User: The target is the HTH LytTR-type domain-containing protein from Jiulongibacter sediminis, possibly just one domain of it: MRNSNTLKNPEFRKRPFEMIHVGSRTELLPSEIVLISADISYSYIHLNDGRKLLVSTNIQKLQERLLGIKEMVRVHRSHMINVKYLKTFDEKRAALKNNLSCPISRRKKINLENALNN

The starting binder is a nanobody: QVKLEESGGGLVQAGRSLRLSCAASEHLFRAIGLGWFRQAPGKERESVAVIKQVGDSTSYADSVKGRFTISRDNAKKTLYLQMNSLKPEDTAVYYCAAILGLVDEDYSWGQGTQVTVSS

Structure prediction before any mutation:
Amino acid sequence: MRNSNTLKNPEFRKRPFEMIHVGSRTELLPSEIVLISADISYSYIHLNDGRKLLVSTNIQKLQERLLGIKEMVRVHRSHMINVKYLKTFDEKRAALKNNLSCPISRRKKINLENALNN
Amino acid sequence: QVKLEESGGGLVQAGRSLRLSCAASEHLFRAIGLGWFRQAPGKERESVAVIKQVGDSTSYADSVKGRFTISRDNAKKTLYLQMNSLKPEDTAVYYCAAILGLVDEDYSWGQGTQVTVSS
Repeated sequence: MRNSNTLKNPEFRKRPFEMIHVGSRTELLPSEIVLISADISYSYIHLNDGRKLLVSTNIQKLQERLLGIKEMVRVHRSHMINVKYLKTFDEKRAALKNNLSCPISRRKKINLENALNN
Repeated sequence: QVKLEESGGGLVQAGRSLRLSCAASEHLFRAIGLGWFRQAPGKERESVAVIKQVGDSTSYADSVKGRFTISRDNAKKTLYLQMNSLKPEDTAVYYCAAILGLVDEDYSWGQGTQVTVSS
């Protein structure tokens, strides 16, 4: 089974145990990801074990590969988080595992609220 | 510095009511969930009620459903537990908690308040 399932059919969602491709020959489980942050055309991926990966895949493309994983939420134009590692948040910022934090945009706050409501 | 402070405990007759309060620091009040837990002598601490930050959705232990109500006041940064129809088996130290992570079970605890229910 290929990792790139289409999300045009809502019955075909990625499973949380499927690896996703994040770079050249690098694959990760979504459960390993705490935070994805954009850096110009690159992305940093912060892992639950404390490692930080720099990948050439931009955040928009990473988001597309993570569609269907309910825990993975775009919260800002430059940030995507795994809500299972969320500790606190307010209107403007999220605090996560490993002393990580990121901004929450007003426009994307609803995405976080929807993910936490379920 | 006190980050979670419970109040409202005491001695009460079975069938009566108590309301517990927990004053929280602004940081802890922003946790993904807030809850009340209790520990009877010689027993493990158990969840009583939890309220999520989003949607104020609530969950309760089966033993307290229909009798206890968790709520919060965002302006006062205060968590409440309304305990009605109290029973002797509700006797325990009640703890306020901020839930800072589900995977790592990262909780911040208050000091506790004693509730004693006499028959």

Where does it sit?

Reply: Its three CDR loops meet the target's Val83 to Asp90 stretch, which includes a short strand, along with nearby Lys97 and the helix bearing Glu113, Leu116 and Asn117. Every structure and binding verdict here is a prediction from a modelled interface, not a measurement. Numbering is sequential along each chain, with no antibody scheme. Mutations are always in the nanobody, and each round is compared with the parent, the best design so far.

User: The first round pairs Arg30Asn with Gly101Leu. Arg30 in CDR1 makes a backbone hydrogen bond with target Phe89 and a salt bridge with Asp90, while Gly101 in CDR3 grazes Leu86. Would one expect weaker binding?

Reply: Yes, weaker binding is expected, so the parent stays. No reliable pose emerges. Asparagine cannot form the salt bridge and leucine restricts a flexible spot, but either could be responsible.

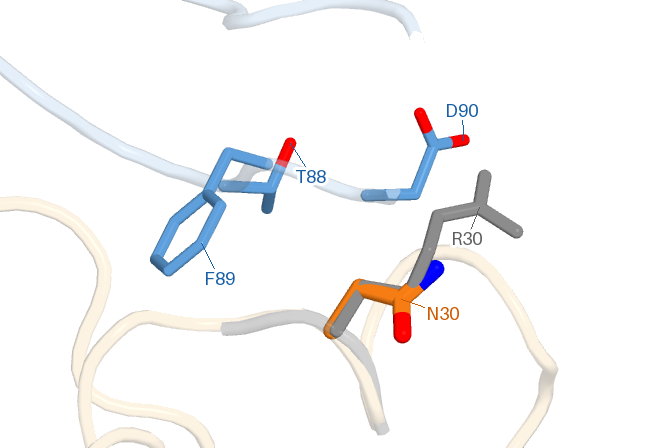
Arg30Asn near target Thr88, Phe89 and Asp90, with the old side chain gray, the new one orange and target residues blue. Throughout, dashed lines are the polar contacts of just the one model drawn; some don't hold up in repeat predictions, and the text doesn't count them.

User: Next, Arg30Asn comes with Asp56Gly in CDR2, where Asp56 has no lasting target contact. Is this better, worse or the same?

Reply: Better, by prediction, and it becomes the parent. Asn30 keeps the backbone bond to target Phe89 but leaves Asp90, so that salt bridge appears dispensable. Gly56 makes no steady contact, and the contacts don't explain the gain.

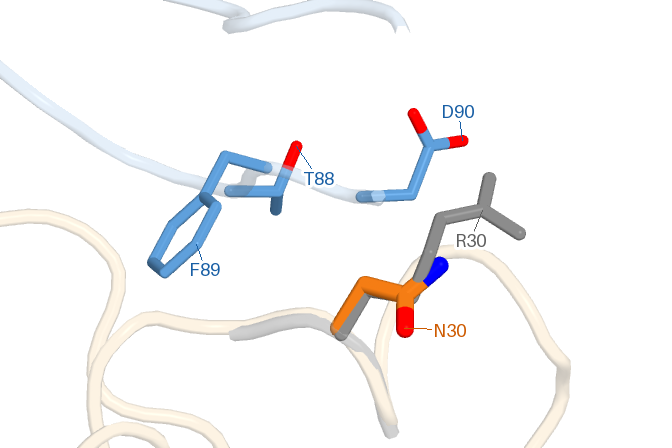
Arg30Asn beside target Thr88, Phe89 and Asp90.

User: In CDR3, Leu102 brushes target Lys84, and Asp104 forms a salt bridge with Lys97. Are Leu102Asn and Asp104Ser a help or a hindrance?

Reply: A large predicted hindrance, with no dependable pose. Removing a hydrophobic side chain and a negative charge may both matter beside these lysines.

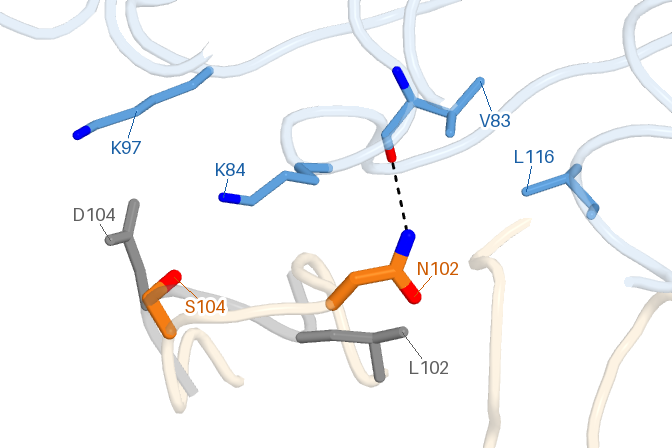
Leu102Asn and Asp104Ser with target Val83, Lys84, Lys97 and Leu116.

User: Gln53 in CDR2 rests on target Phe89, and Leu100 skims Leu86, Lys87 and Thr88. What happens to binding with Gln53Met and Leu100Gly?

Reply: It is predicted to fall sharply, and the placement becomes uncertain. Glycine may leave a gap and loosen CDR3, though the methionine could contribute.

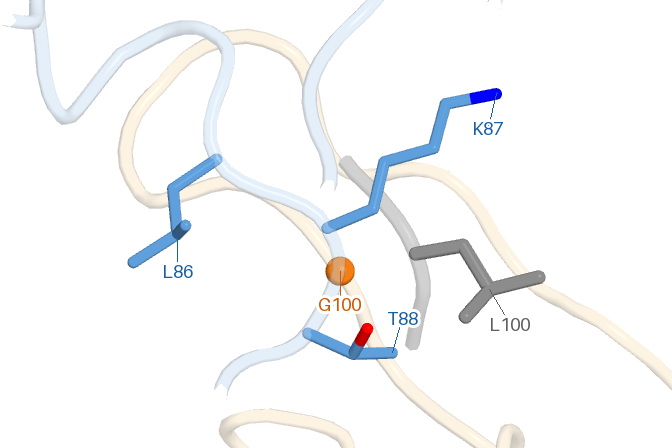
Leu100Gly near target Leu86, Lys87 and Thr88.

User: Gly101 grazes target Leu86, and Asp106 forms a salt bridge with Lys87. Do Gly101Ser and Asp106Gly compromise recognition?

Reply: Yes, predicted recognition suffers, and no clear pose results. Losing the acid facing Lys87 is a plausible cause, but it isn't isolated.

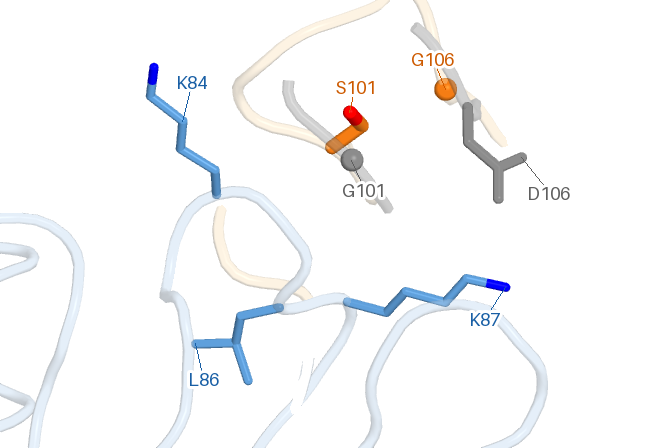
Gly101Ser and Asp106Gly with target Lys84, Leu86 and Lys87.

User: Ala31 lightly touches target Lys87 and Thr88, and Ile99 just reaches Lys87. How would Ala31Asn with Ile99Asp change the interaction?

Reply: The prediction is that they weaken it greatly, leaving no trustworthy pose. An acid near lysine sounds attractive, but Ile99 may support the loop in a way aspartate cannot, and asparagine may crowd position 31.

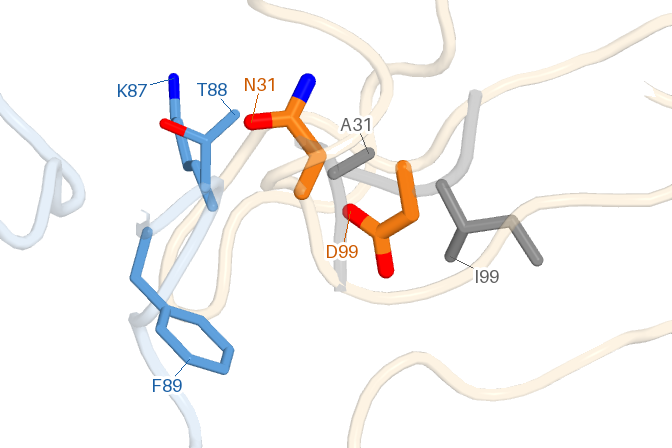
Ile99Asp and Ala31Asn laid onto the parent's pose, near target Lys87, Thr88 and Phe89.

User: Now Ala31Leu joins Gly55Lys. Ala31 lies by the target strand, and Gly55 grazes Asn117 on the helix. Should one anticipate poorer binding?

Reply: Yes, much poorer binding is anticipated. The model finds no convincing placement, perhaps because both mutations add long side chains where room is limited.

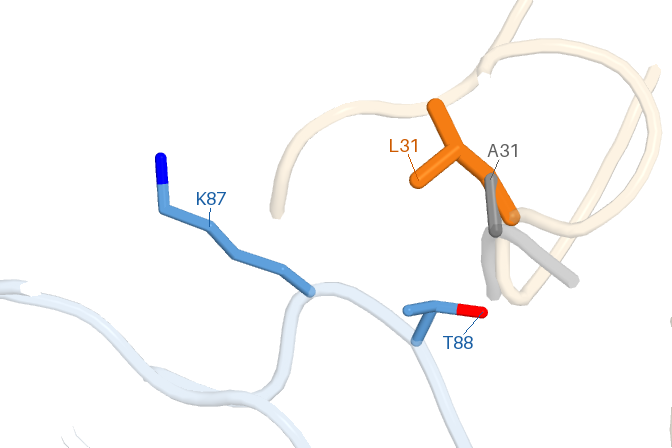
Ala31Leu beside target Lys87 and Thr88.

User: Ile99Leu and Gly101Lys change the light contacts with target Lys87 and Leu86, respectively. Better, worse or the same?

Reply: Far worse in the prediction, without a settled pose. Lys101 would bring positive charge to a lysine-rich surface, and leucine's different branching might disturb position 99.

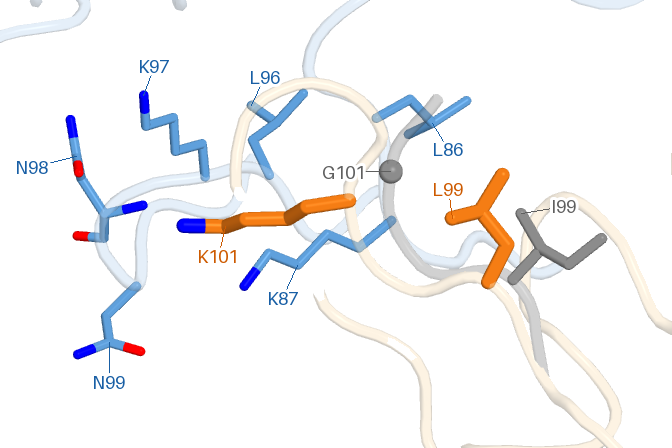
Ile99Leu and Gly101Lys laid onto the parent's pose, with target residues including Leu86, Lys87 and Lys97.

User: Val54 nestles against target Phe89, Glu113, Leu116 and Asn117. Gly55 brushes Asn117, Leu102 brushes Lys84, and Asp106 pairs with Lys87. What's the verdict on Val54Ile, Gly55Phe, Leu102Gly and Asp106Ser together?

Reply: A major computed hindrance, with no reliable pose. CDR2 gains bulk against the helix while CDR3 loses a leucine and its acid for Lys87, so blame can't be assigned.

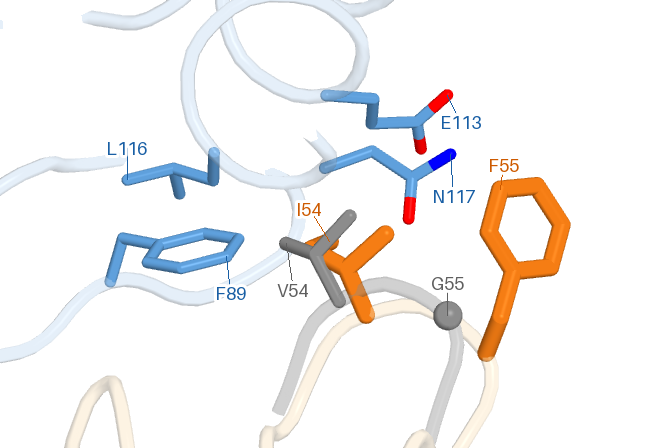
Val54Ile and Gly55Phe with target Phe89, Glu113, Leu116 and Asn117.

User: Gln53 lies against target Phe89, and Gly55 hardly reaches Asn117. What happens with Gln53Lys and Gly55Pro?

Reply: Predicted binding goes up, making this the parent. The pose shifts: Lys53 still lies on Phe89, Pro55 packs against Asn117, and the nanobody's Ile32 gains contact with Lys87. Proline may stiffen the CDR2 turn while lysine's hydrocarbon stem covers the aromatic ring, though their effects aren't separated.

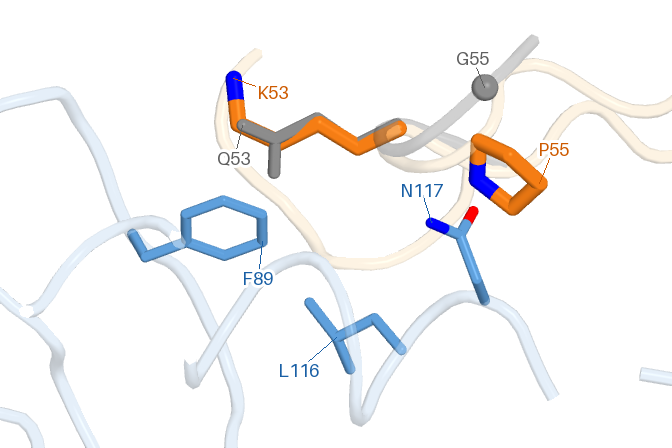
Gln53Lys and Gly55Pro near target Phe89, Leu116 and Asn117, with the old binder laid onto the new pose.

User: Ile32 contacts target Leu86, Lys87 and Phe89, with a backbone hydrogen bond to Lys87. Ser59 has no steady contact. Do Ile32Thr and Ser59Asp compromise recognition?

Reply: Yes, in the model, so the parent stays. The pose moves, and Thr32 keeps the backbone bond and the Leu86 and Phe89 contacts but no longer packs against Lys87. Smaller, more polar threonine probably suits this hydrophobic patch less well, although Asp59, also without steady contact, could act indirectly.

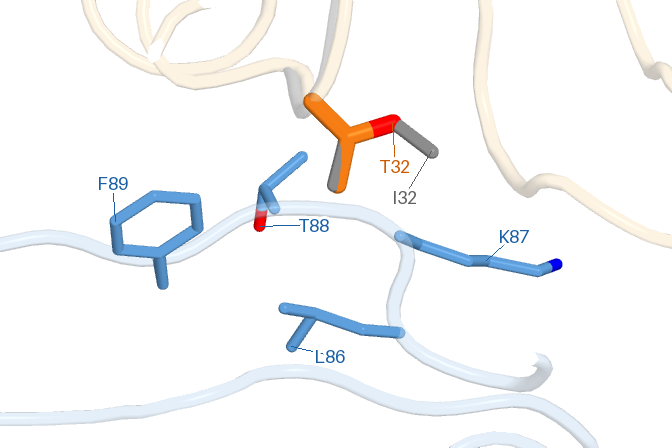
Ile32Thr against target Leu86, Lys87, Thr88 and Phe89.

User: In this parent, neither Gly101 nor Glu105 consistently touches the target. How would Gly101Leu with Glu105Pro change the interaction?

Reply: Its predicted strength hardly changes, and the parent is kept. In a shifted pose, Leu101 packs against target Tyr85 and Lys87 and makes a backbone hydrogen bond with Leu86, while Pro105 has no steady contact. However, Lys87 loses its packing with nanobody Ile32 and its salt bridge with Asp106. Gains and losses may cancel.

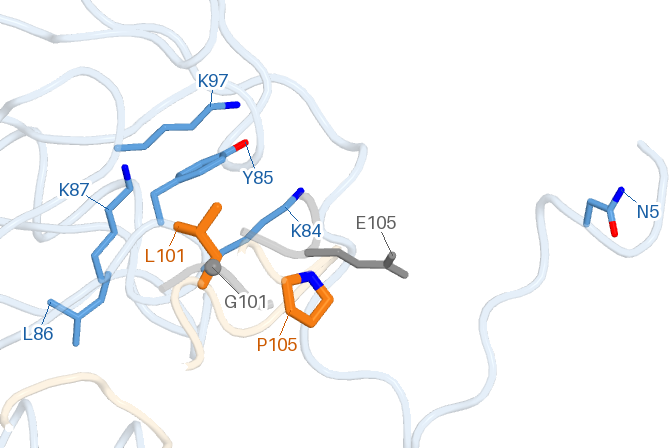
Gly101Leu and Glu105Pro with target residues including Tyr85, Leu86 and Lys87.

User: That pair returns with Gly33Ser and Asp106Glu. Gly33 has no regular contact, and the parent's Asp106 pairs with target Lys87. Would one expect weaker binding?

Reply: No, stronger binding is expected, and all four mutations enter the parent. The pose shifts, Leu101 makes the same new contacts, Glu106 bridges to Lys87, and Leu102 gains target Val83. Glutamate's extra reach may let the salt bridge coexist with Leu101. Ser33, like Pro105, has no steady contact, but could share the credit by shaping its loop.

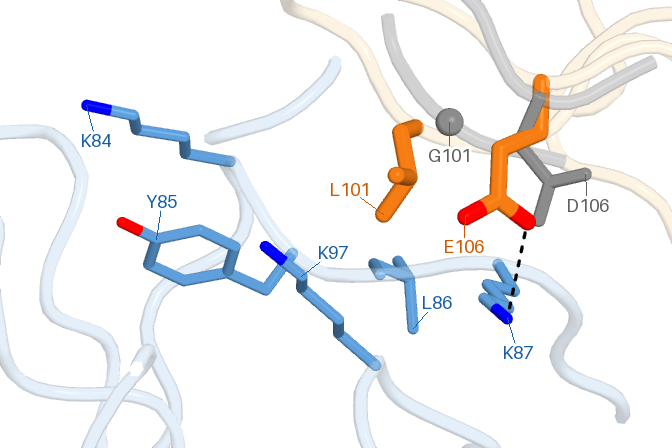
Gly101Leu and Asp106Glu with target Lys84, Tyr85, Leu86, Lys87 and Lys97.

User: Val54 now sits among target Phe89, Glu113 and Leu116, with Pro55 on Asn117. Is Val54Tyr with Pro55His better, worse or the same?

Reply: Much worse, by prediction. Tyr54 hydrogen bonds to Glu113 and packs along the helix, and His55 still meets Asn117, but position 54 loses Phe89. An added hydrogen bond may not repay losing valine's compact fit and proline's rigidity.

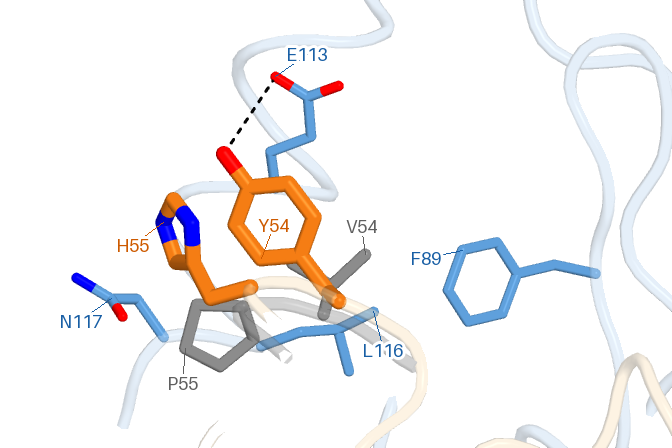
Val54Tyr and Pro55His with target Phe89, Glu113, Leu116 and Asn117.

User: Asn30 now packs against target Phe89 besides bonding to its backbone, and Val103 rests on Lys84. Do Asn30Ile and Val103Ile help or hinder?

Reply: They are predicted to hinder. Both isoleucines keep the old contacts, and Ile30 adds Thr88, so the contacts don't account for the decline.

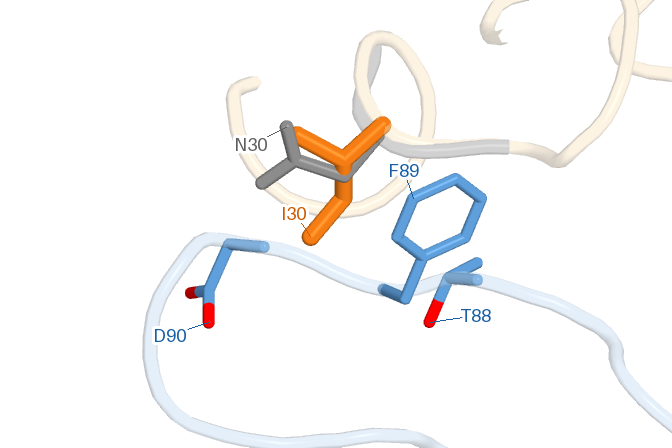
Asn30Ile beside target Thr88, Phe89 and Asp90.

User: Lys53 lies on target Phe89, Pro55 on Asn117, and Leu100 on Lys87. Leu101 meets Tyr85 and Lys87 and bonds to Leu86's backbone. What happens with Lys53Leu, Pro55Ser, Leu100Ile and Leu101Met?

Reply: Predicted binding drops steeply, and no credible pose remains. The CDR3 swaps preserve hydrophobicity but alter shape, while CDR2 loses a charge and its proline. Any of these could matter.

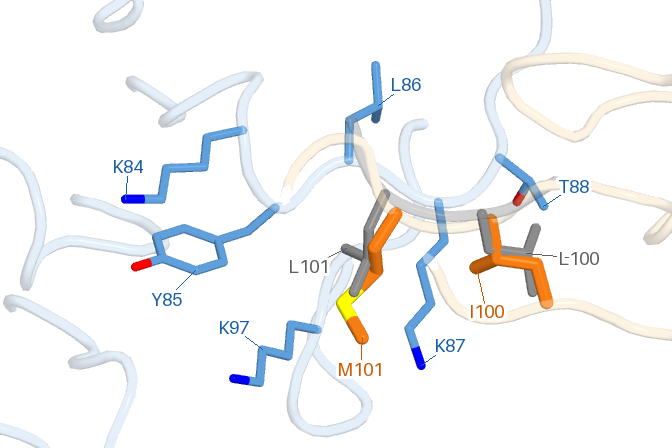
Leu101Met and Leu100Ile laid onto the parent's pose, with target residues including Tyr85, Leu86 and Lys87.

User: Ala31 still grazes target Lys87 and Thr88, and Ile99 grazes Lys87. Do Ala31Pro and Ile99Met compromise recognition?

Reply: Yes, severely in the prediction, with the pose unresolved. Proline may distort the backbone beside Ile32's hydrogen bond, and methionine lacks the branching that may brace CDR3.

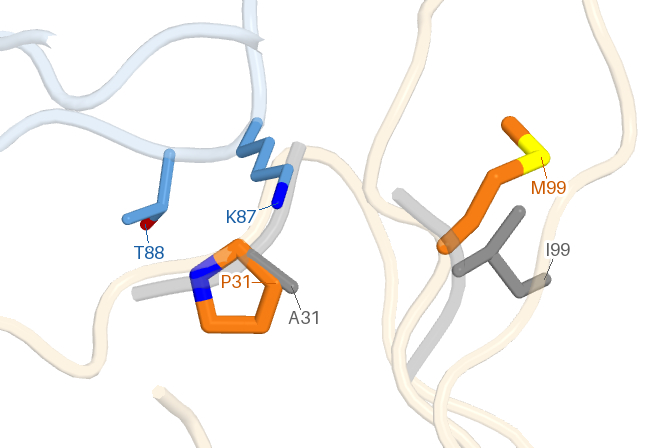
Ala31Pro and Ile99Met near target Lys87 and Thr88.

User: Beside Ala31 and its light contacts, Ile32 packs against target Leu86 and Phe89 and bonds to Lys87's backbone. How would Ala31Val with Ile32Thr change the interaction?

Reply: They are expected to weaken it greatly, and no firm pose appears. Every replacement tried at 31 is larger than alanine and belongs to a much poorer variant, suggesting limited room, though each has a partner mutation.

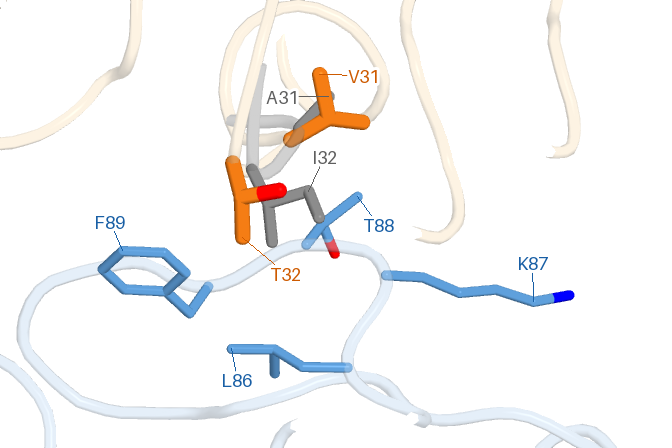
Ile32Thr and Ala31Val laid onto the parent's pose, with target Leu86, Lys87, Thr88 and Phe89.

User: Which design comes out best overall?

Reply: The one carrying Arg30Asn, Gly33Ser, Gln53Lys, Gly55Pro, Asp56Gly, Gly101Leu, Glu105Pro and Asp106Glu. It has a confidently modelled interface and is predicted to bind far better than the start: QVKLEESGGGLVQAGRSLRLSCAASEHLFNAISLGWFRQAPGKERESVAVIKKVPGSTSYADSVKGRFTISRDNAKKTLYLQMNSLKPEDTAVYYCAAILLLVDPEYSWGQGTQVTVSS

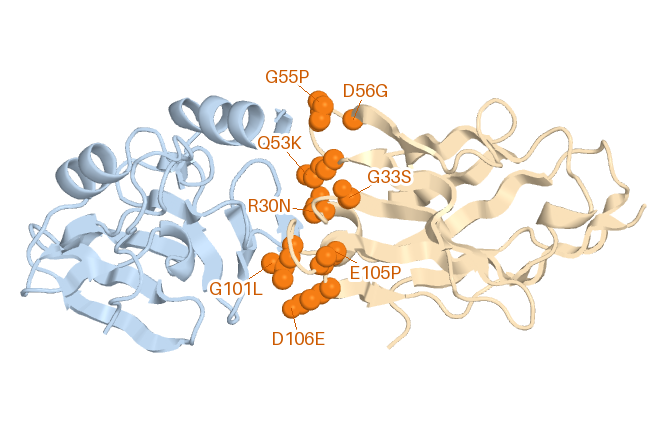
The final complex, with the target pale blue, the binder pale orange and side chains that differ from the start as orange spheres.

User: So what does this target want from a binder?

Reply: The predictions favor backbone hydrogen bonds along the target's Leu86 to Phe89 stretch, supplied by nanobody Leu101, Ile32 and Asn30, with close packing around them. Target Phe89 is a hub, covered by Asn30, hydrophobic Ile32, long Lys53 and compact Val54. Val54 and rigid Pro55 also meet the target helix.

In CDR3, they favor aliphatic side chains at 100 to 103 against target Val83, Lys84, Tyr85 and Lys87, plus an acid at 106 for Lys87, with glutamate when Leu101 is present. The salt bridge to target Asp90 appears optional.

They disfavor enlarging Ala31, replacing Ile99, putting threonine at 32, placing aromatics at 54 or 55, and stripping CDR3 of its leucines or the acids at 104 and 106. Since mutations always come in groups, these preferences are inferences about individual positions, and extra contacts alone do not guarantee better predicted binding.